# Fitting a nanobody to a bacterial transcriptional regulator

The target was a DNA-binding transcriptional regulator from Gammaproteobacteria.

Target sequence: MDIFISKKMRNFILLAQTNNIARAAEKIHMTASPFGKSIAALEEQIGYTLFTRKDNNISLNKAGQELYQKLFPVYQRLSAIDNEIHNSGRRSREIG

Starting nanobody, numbered sequentially along its chain: EVQLVESGGGLVQPGGSLTLSCAASGFTSSLYNVAWYRQAPGKKRELVAGILNGTVRFYADSVKGRFTISRDNAKNSVYLQMNSLRAEDTAVYYCAAVDPDLPSTPFQPDYWGQGTLVTVSS

Co-folded model of the target and the binder:
Amino acid sequence: MDIFISKKMRNFILLAQTNNIARAAEKIHMTASPFGKSIAALEEQIGYTLFTRKDNNISLNKAGQELYQKLFPVYQRLSAIDNEIHNSGRRSREIG
Amino acid sequence: EVQLVESGGGLVQPGGSLTLSCAASGFTSSLYNVAWYRQAPGKKRELVAGILNGTVRFYADSVKGRFTISRDNAKNSVYLQMNSLRAEDTAVYYCAAVDPDLPSTPFQPDYWGQGTLVTVSS
Repeated sequence: MDIFISKKMRNFILLAQTNNIARAAEKIHMTASPFGKSIAALEEQIGYTLFTRKDNNISLNKAGQELYQKLFPVYQRLSAIDNEIHNSGRRSREIG
Repeated sequence: EVQLVESGGGLVQPGGSLTLSCAASGFTSSLYNVAWYRQAPGKKRELVAGILNGTVRFYADSVKGRFTISRDNAKNSVYLQMNSLRAEDTAVYYCAAVDPDLPSTPFQPDYWGQGTLVTVSS
């Protein structure tokens, strides 16, 4: 995925799916602090927040939900292409 | 051990409606990152609709306004209401889920059902 999608955008989607910085960071073998900084850097770069942080909880705000809804289908297609590029011949269920 | 079982597939006329169900077992409380995929003969599996964290719904452009995904927390089940069906909706439909406790690749479901066939034909 690194050739198609920035690490900041990957981290956004992981956090959106887990609602937990530590858990999201674990999925890519990072600690929570640098993962959280990556999210903050993305929000600064785009100019608005994507998450609400309340009572030790983190979740998508309205802008974050809209971004996720547009981004996720595109990311799924790119992930499929990435798998084809790196296919070792053991991938299941391709017709053809 | 998690199992996902789809049901509700069948033969339906163009313009008709069908409701698919996905019943989860082996999950205790966290069936909240779930999606429906479909695969037509000779095509790659594609995303149809999903639920993020139990609340945010998203849809492929080809089904927006016709399909509705929903979740019943009490039954640990997810549904896909399909309206205004077209021949191009003919496919095997799969329910898929992300396990929040597994180290997984981003955006790849950890569990898949066996699929349920939907045929839209006169």

Every structure here was predicted, and every verdict on binding came from scoring those models rather than from measurement.

## CDR3 and CDR2 against the target's helices

The first candidate, with tryptophan in place of Phe107 in the binder's CDR3 loop, scored about level with the starting design, which remained the baseline (the best design so far). Phenylalanine had rested against the target's Ile13, Phe72 and Tyr75, its backbone hydrogen-bonded to Gln76. Tryptophan kept these contacts and also reached target Tyr68 and Leu71. The site apparently had room for a larger ring, but the extra contact brought no advantage.

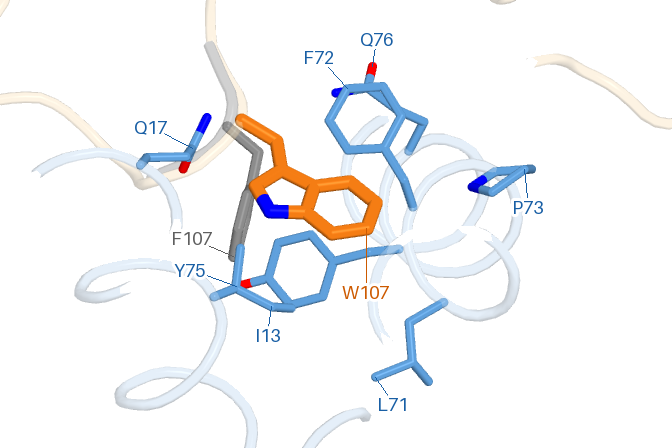
Tryptophan (orange) in place of Phe107 (gray), with target residues including Ile13, Phe72 and Tyr75 in blue. Dashes in these pictures mark polar contacts in a single prediction; the description keeps to bonds found in a majority of the models.

Aspartate in place of Pro100, also in CDR3, scored below the baseline. Proline had lain against target Arg23, and although aspartate could in principle pair with that positive charge, the complex could not be modelled reliably. Proline's rigid ring may have helped to shape the loop.

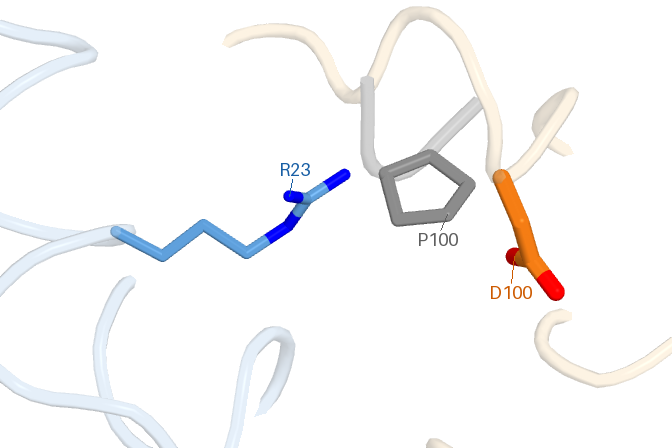
Aspartate in place of Pro100, beside target Arg23.

Glutamate in place of Gln108 in CDR3 left the score essentially unchanged. Glutamine had only grazed target Ser79, whereas glutamate formed a hydrogen bond to it. The cost of drawing a charged group out of water may have offset that bond, and the mutation was not kept.

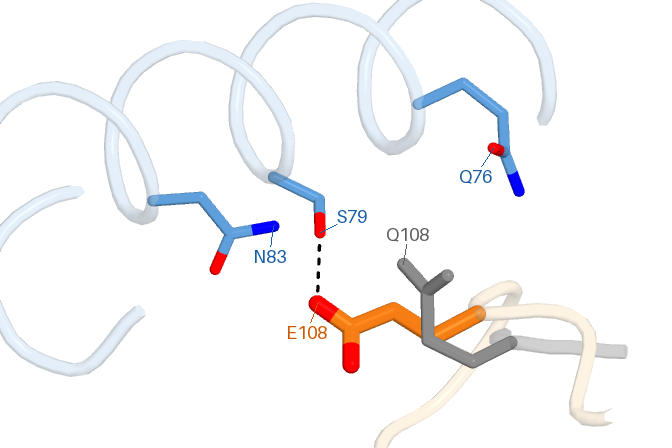
Glutamate in place of Gln108, near target Gln76, Ser79 and Asn83.

A candidate combining alanine in place of Phe58, glutamate in place of Phe107 and leucine in place of Gln108 scored below the baseline. Phe58, in CDR2, had covered the target's Tyr68, Gln69 and Phe72, but this candidate had no dependable placement. Stripping aromatic rings from a largely hydrophobic patch was a plausible cause, though the mutations' effects could not be separated.

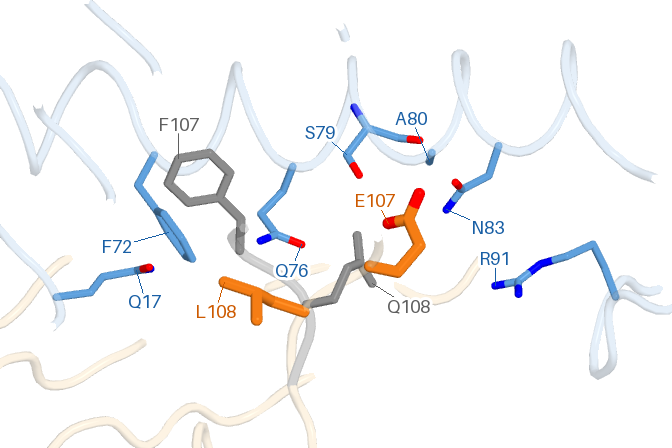
Glutamate in place of Phe107 and leucine in place of Gln108, overlaid on the earlier design's pose near target Phe72, Gln76 and Ser79.

With threonine in place of Asn53, tyrosine in place of Phe58 and aspartate in place of Ser104, the design again scored below the baseline. Asn53 in CDR2 had hydrogen-bonded to target Asn19 and the backbone of Ala16, and Ser104 in CDR3 to target Lys27. Disturbing these polar links may have mattered, but the new model was too uncertain to show what replaced them.

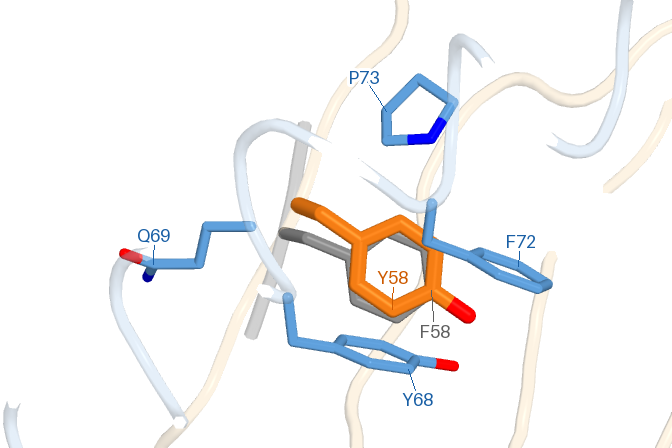
Tyrosine in place of Phe58, with target Tyr68, Gln69, Phe72 and Pro73.

## CDR3 near the target's amino terminus

Isoleucine in place of Val34, tyrosine in place of Val98 and tyrosine in place of Thr105 together scored far above the baseline, and all were carried forward. None of the old residues had touched the target consistently, nor did Ile34 in CDR1. In CDR3, Tyr98 brushed target Phe72 and Gln76, while Tyr105 brushed target Asp2.

The binder also shifted: its Lys44 settled against target Glu84 and its Phe58 reached target Pro73, while its Pro106 left target Arg10. The light tyrosine contacts hardly explained so large a gain, which may have come from this reseating.

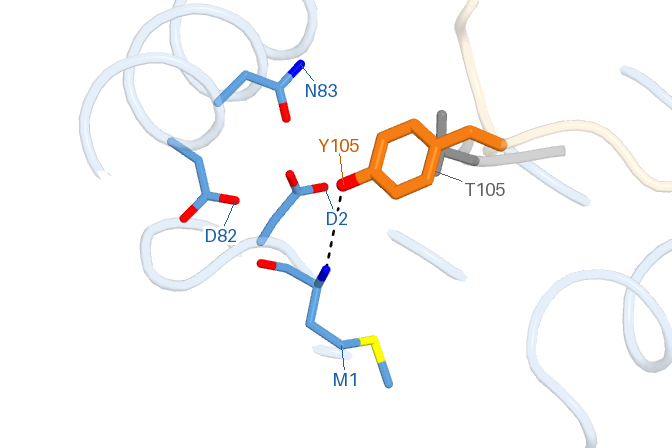
Tyrosine in place of Thr105, near target Met1, Asp2, Asp82 and Asn83.

Leucine in place of Tyr105 scored on a par with the new baseline and was not retained. The faint contact with target Asp2 disappeared, while the binder's Tyr37 and Tyr98 closed onto target Gln76 and Phe72, respectively. A ring at position 105 therefore seemed unnecessary for the preceding gain.

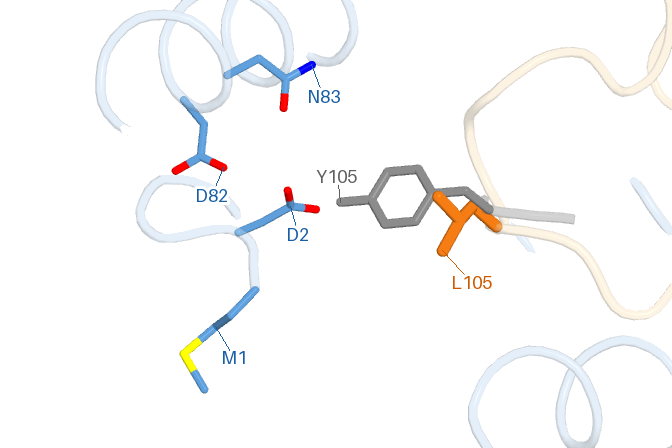
Leucine in place of Tyr105, near target Met1, Asp2, Asp82 and Asn83.

## The CDR2 patch and the CDR3 backbone

The next candidate carried phenylalanine in place of Leu52, tyrosine in place of Phe58 and aspartate in place of Pro106, and it scored far below the baseline. Leu52 in CDR2 had nestled among target Ala16, Gln17 and Tyr68, and Pro106 had leaned on target Leu14. No trustworthy arrangement emerged. Crowding at position 52 or a charge beside the target's leucine could each have contributed.

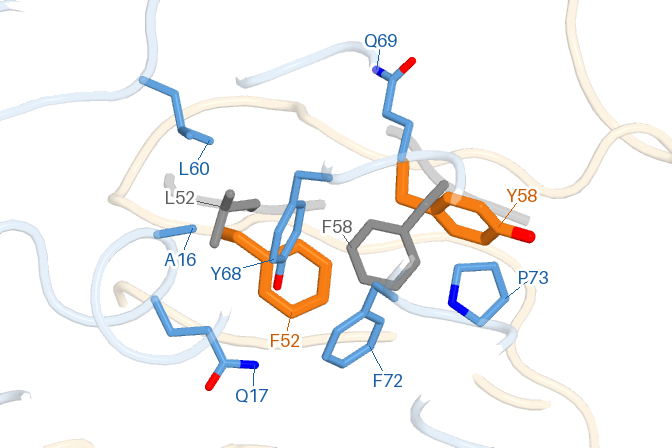
Tyrosine in place of Phe58 and phenylalanine in place of Leu52, with target Ala16, Gln17, Tyr68 and Phe72.

Tyrosine in place of Phe58, lysine in place of Tyr105 and glycine in place of Pro106 scored above the baseline, and this candidate succeeded it. Tyr58 covered the same target residues as phenylalanine, and Lys105 found no stable partner. Gly106 exchanged proline's contact with target Leu14 for a backbone hydrogen bond to Ser79.

Elsewhere, binder Tyr98 engaged target Phe72 and Gln76, and the backbone of binder Asp99 bonded to target Lys27. Binder Leu47 lost contact with target Phe72, and binder Asn53 lost its bond to target Asn19. Glycine's flexibility may have let CDR3 settle better, although no single mutation could be credited.

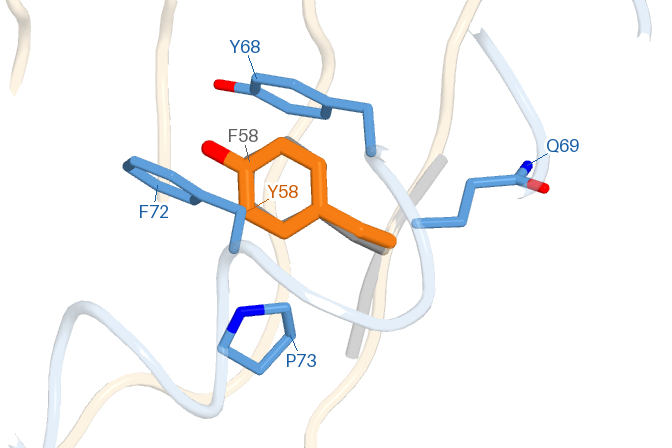
Tyrosine in place of Phe58, alongside target Tyr68, Gln69, Phe72 and Pro73.

Tested alone, phenylalanine in place of Leu52 scored far below the baseline. Leucine had bridged target Ala16 and Gln17 on one helix and Tyr68 on another, whereas the mutant could not be positioned with confidence. That space was probably too tight for a rigid ring, which would also fit the earlier combination containing this mutation.

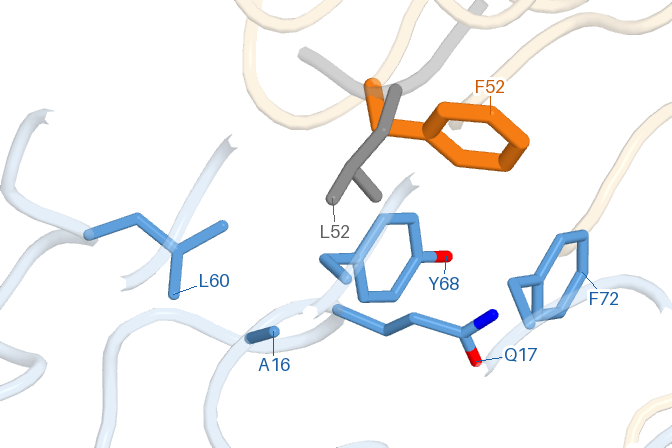
Phenylalanine in place of Leu52, among target Ala16, Gln17, Leu60 and Tyr68.

Glycine in place of Ser104 scored above the baseline and was adopted. Serine's packing against target Lys27 was lost, but the hydrogen bond between their backbones survived. Binder Lys105 now formed a salt bridge with target Asp2, and the framework's Tyr37 and Leu47 pressed against target Gln76 and Phe72, respectively.

In exchange, binder Tyr98 and Gly106 lost their bonds to target Gln76 and Ser79, and binder Phe107 left target Leu14. Glycine permits backbone angles that other residues resist, so the benefit probably lay in rearranging the loop.

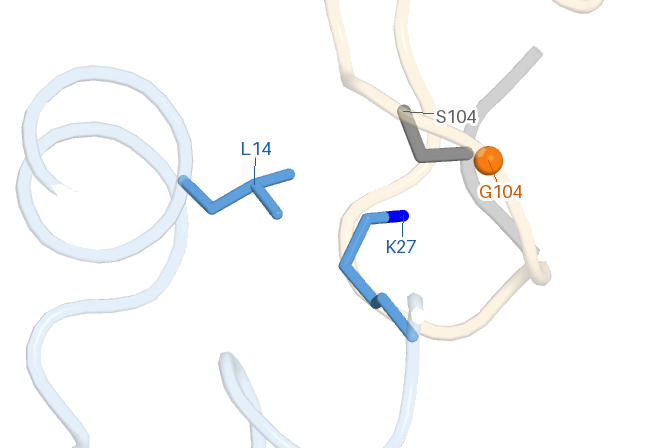
Glycine in place of Ser104, with target Leu14 and Lys27.

Threonine in place of Arg57 in CDR2 scored below the baseline. Both residues made the same backbone hydrogen bond to target Gln69, so the local contacts did not explain the drop. Farther away, binder Gln108 lost a hydrogen bond to target Gln76, suggesting an indirect effect.

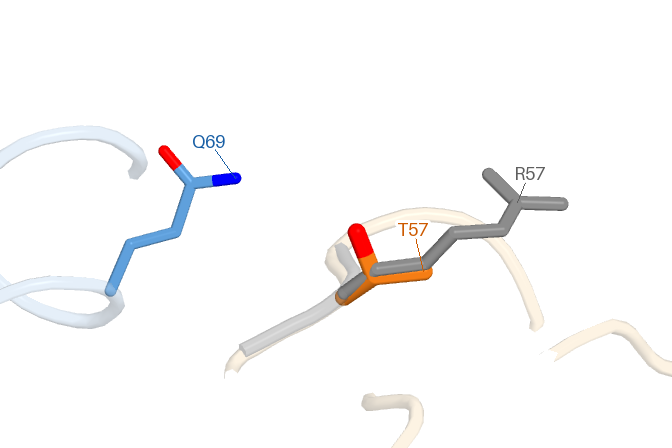
Threonine in place of Arg57, beside target Gln69.

## Around the binder's Tyr98 and Phe107

A candidate with leucine in place of Tyr98, methionine in place of Gly104 and serine in place of Gly106 scored far below the baseline. Leu98 gave up tyrosine's contact with target Phe72 and only skimmed Gln17. Met104 kept the backbone bond to target Lys27 and added packing against Arg10 and Leu14. Ser106 lost glycine's backbone bond, by then to target Gln17, and just reached Ser79.

Binder Phe107 traded target Ile5 for Leu14 and a backbone bond to Gln76, and the salt bridge from binder Lys105 broke. The added side chains may have distorted the loop, though the missing ring could also have mattered.

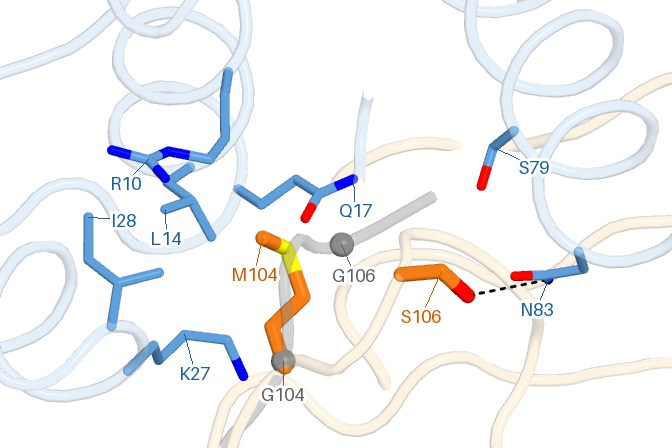
Methionine in place of Gly104 and serine in place of Gly106, near target Arg10, Leu14, Gln17 and Lys27.

Glycine in place of Pro103, leucine in place of Gly106 and leucine in place of Phe107 jointly scored below the baseline. Position 103 stayed in glancing contact with target Lys27, while Leu106 swapped the bond to target Gln17 for packing against Leu14 and Ile28. Phe107 had spanned target Ile5, Arg10, Ile13, Tyr75, Gln76 and Ser79, but leucine reached only Ile13, Leu14 and Tyr75.

The binder moved, and its Tyr37 packing, Gly104 backbone bond and Lys105 salt bridge were lost. The new hydrophobic contacts apparently did not compensate.

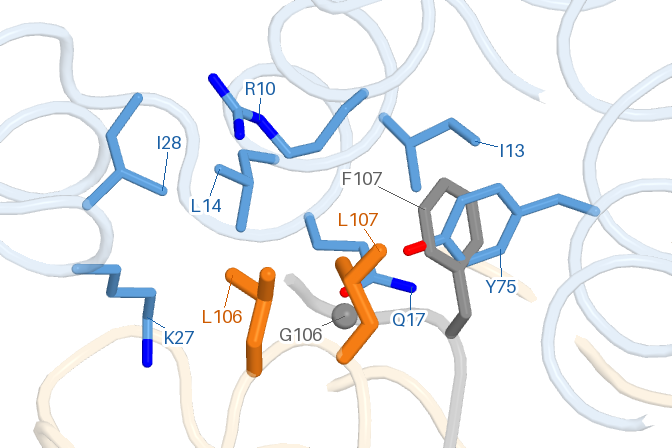
Leucine in place of both Phe107 and Gly106, with target Ile13, Leu14, Ile28 and Tyr75.

The score fell far below the baseline with glutamate in place of Val56, phenylalanine in place of Arg57 and leucine in place of Phe107. Val56 in CDR2 had sat against target Gln65 and Gln69, next to the backbone bond from binder Arg57. The prediction gave no reliable view of the new contacts, but disturbing CDR2 and CDR3 together may have left too little to orient the binder.

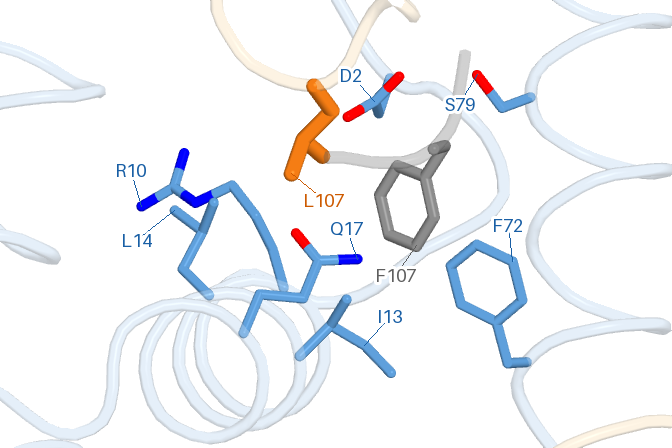
Leucine in place of Phe107, overlaid on the earlier design's pose near target Arg10, Ile13, Leu14 and Phe72.

Phenylalanine in place of Tyr98, alanine in place of Asp99 and threonine in place of Gly106 gave a candidate that scored below the baseline. Phe98 still met target Phe72, but Ala99 lost the backbone bond to target Lys27. Thr106 lay against target Leu14 and Lys27 instead of bonding to Gln17.

Although binder Phe107 gained contacts, the binder's Tyr37 packing, Lys44 salt bridge and Gly104 backbone bond all disappeared. A side chain at position 106 may again have displaced the loop, but its effect was not isolated.

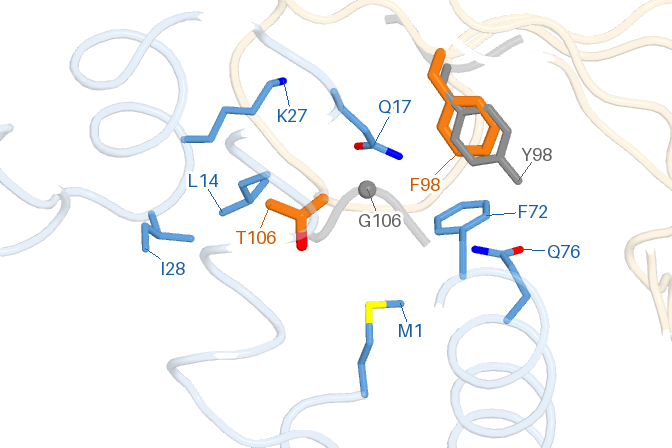
Threonine in place of Gly106 and phenylalanine in place of Tyr98, near target Leu14, Gln17, Lys27 and Phe72.

## The interface as a whole

The best design was the candidate that introduced Gly104, which also carried Ile34, Tyr58, Tyr98, Lys105 and Gly106. It scored far above the starting nanobody, and its interface was predicted with moderate confidence.

Final sequence: EVQLVESGGGLVQPGGSLTLSCAASGFTSSLYNIAWYRQAPGKKRELVAGILNGTVRYYADSVKGRFTISRDNAKNSVYLQMNSLRAEDTAVYYCAAYDPDLPGKGFQPDYWGQGTLVTVSS

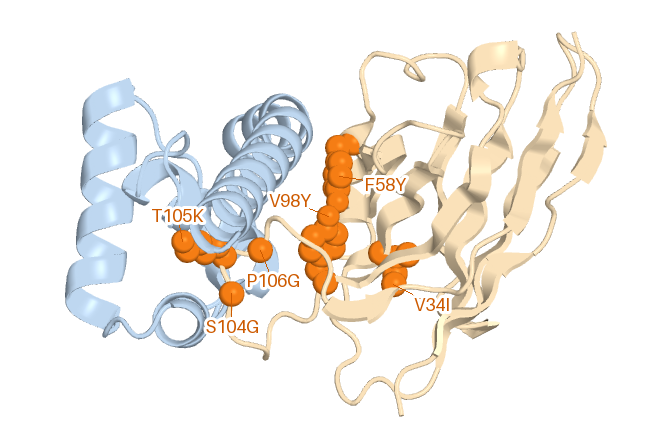
The final complex, with the target pale blue, the binder pale orange and side chains that differ from the start as orange spheres.

The predictions favored a binder that laid aromatic rings on the target's helices: at position 58 over target Tyr68 and Phe72, at 98 beside target Phe72, and at 107 against target Ile13 and Tyr75. Tryptophan was tolerated at 107, whereas leucine and glutamate there appeared only in lower-scoring combinations. The framework's Tyr37, Lys44 and Leu47 extended the interface, and binder Lys105 paired with target Asp2.

Single mutations supported keeping the binder's Leu52, Arg57 and Pro100, and argued most strongly against phenylalanine at 52. In CDR3, predicted binding was best with glycine at 104 and, less certainly, at 106, where the backbone bonded to target Lys27 and Gln17. The models disfavored combinations that filled this stretch with larger side chains, gaining packing at the expense of its polar contacts.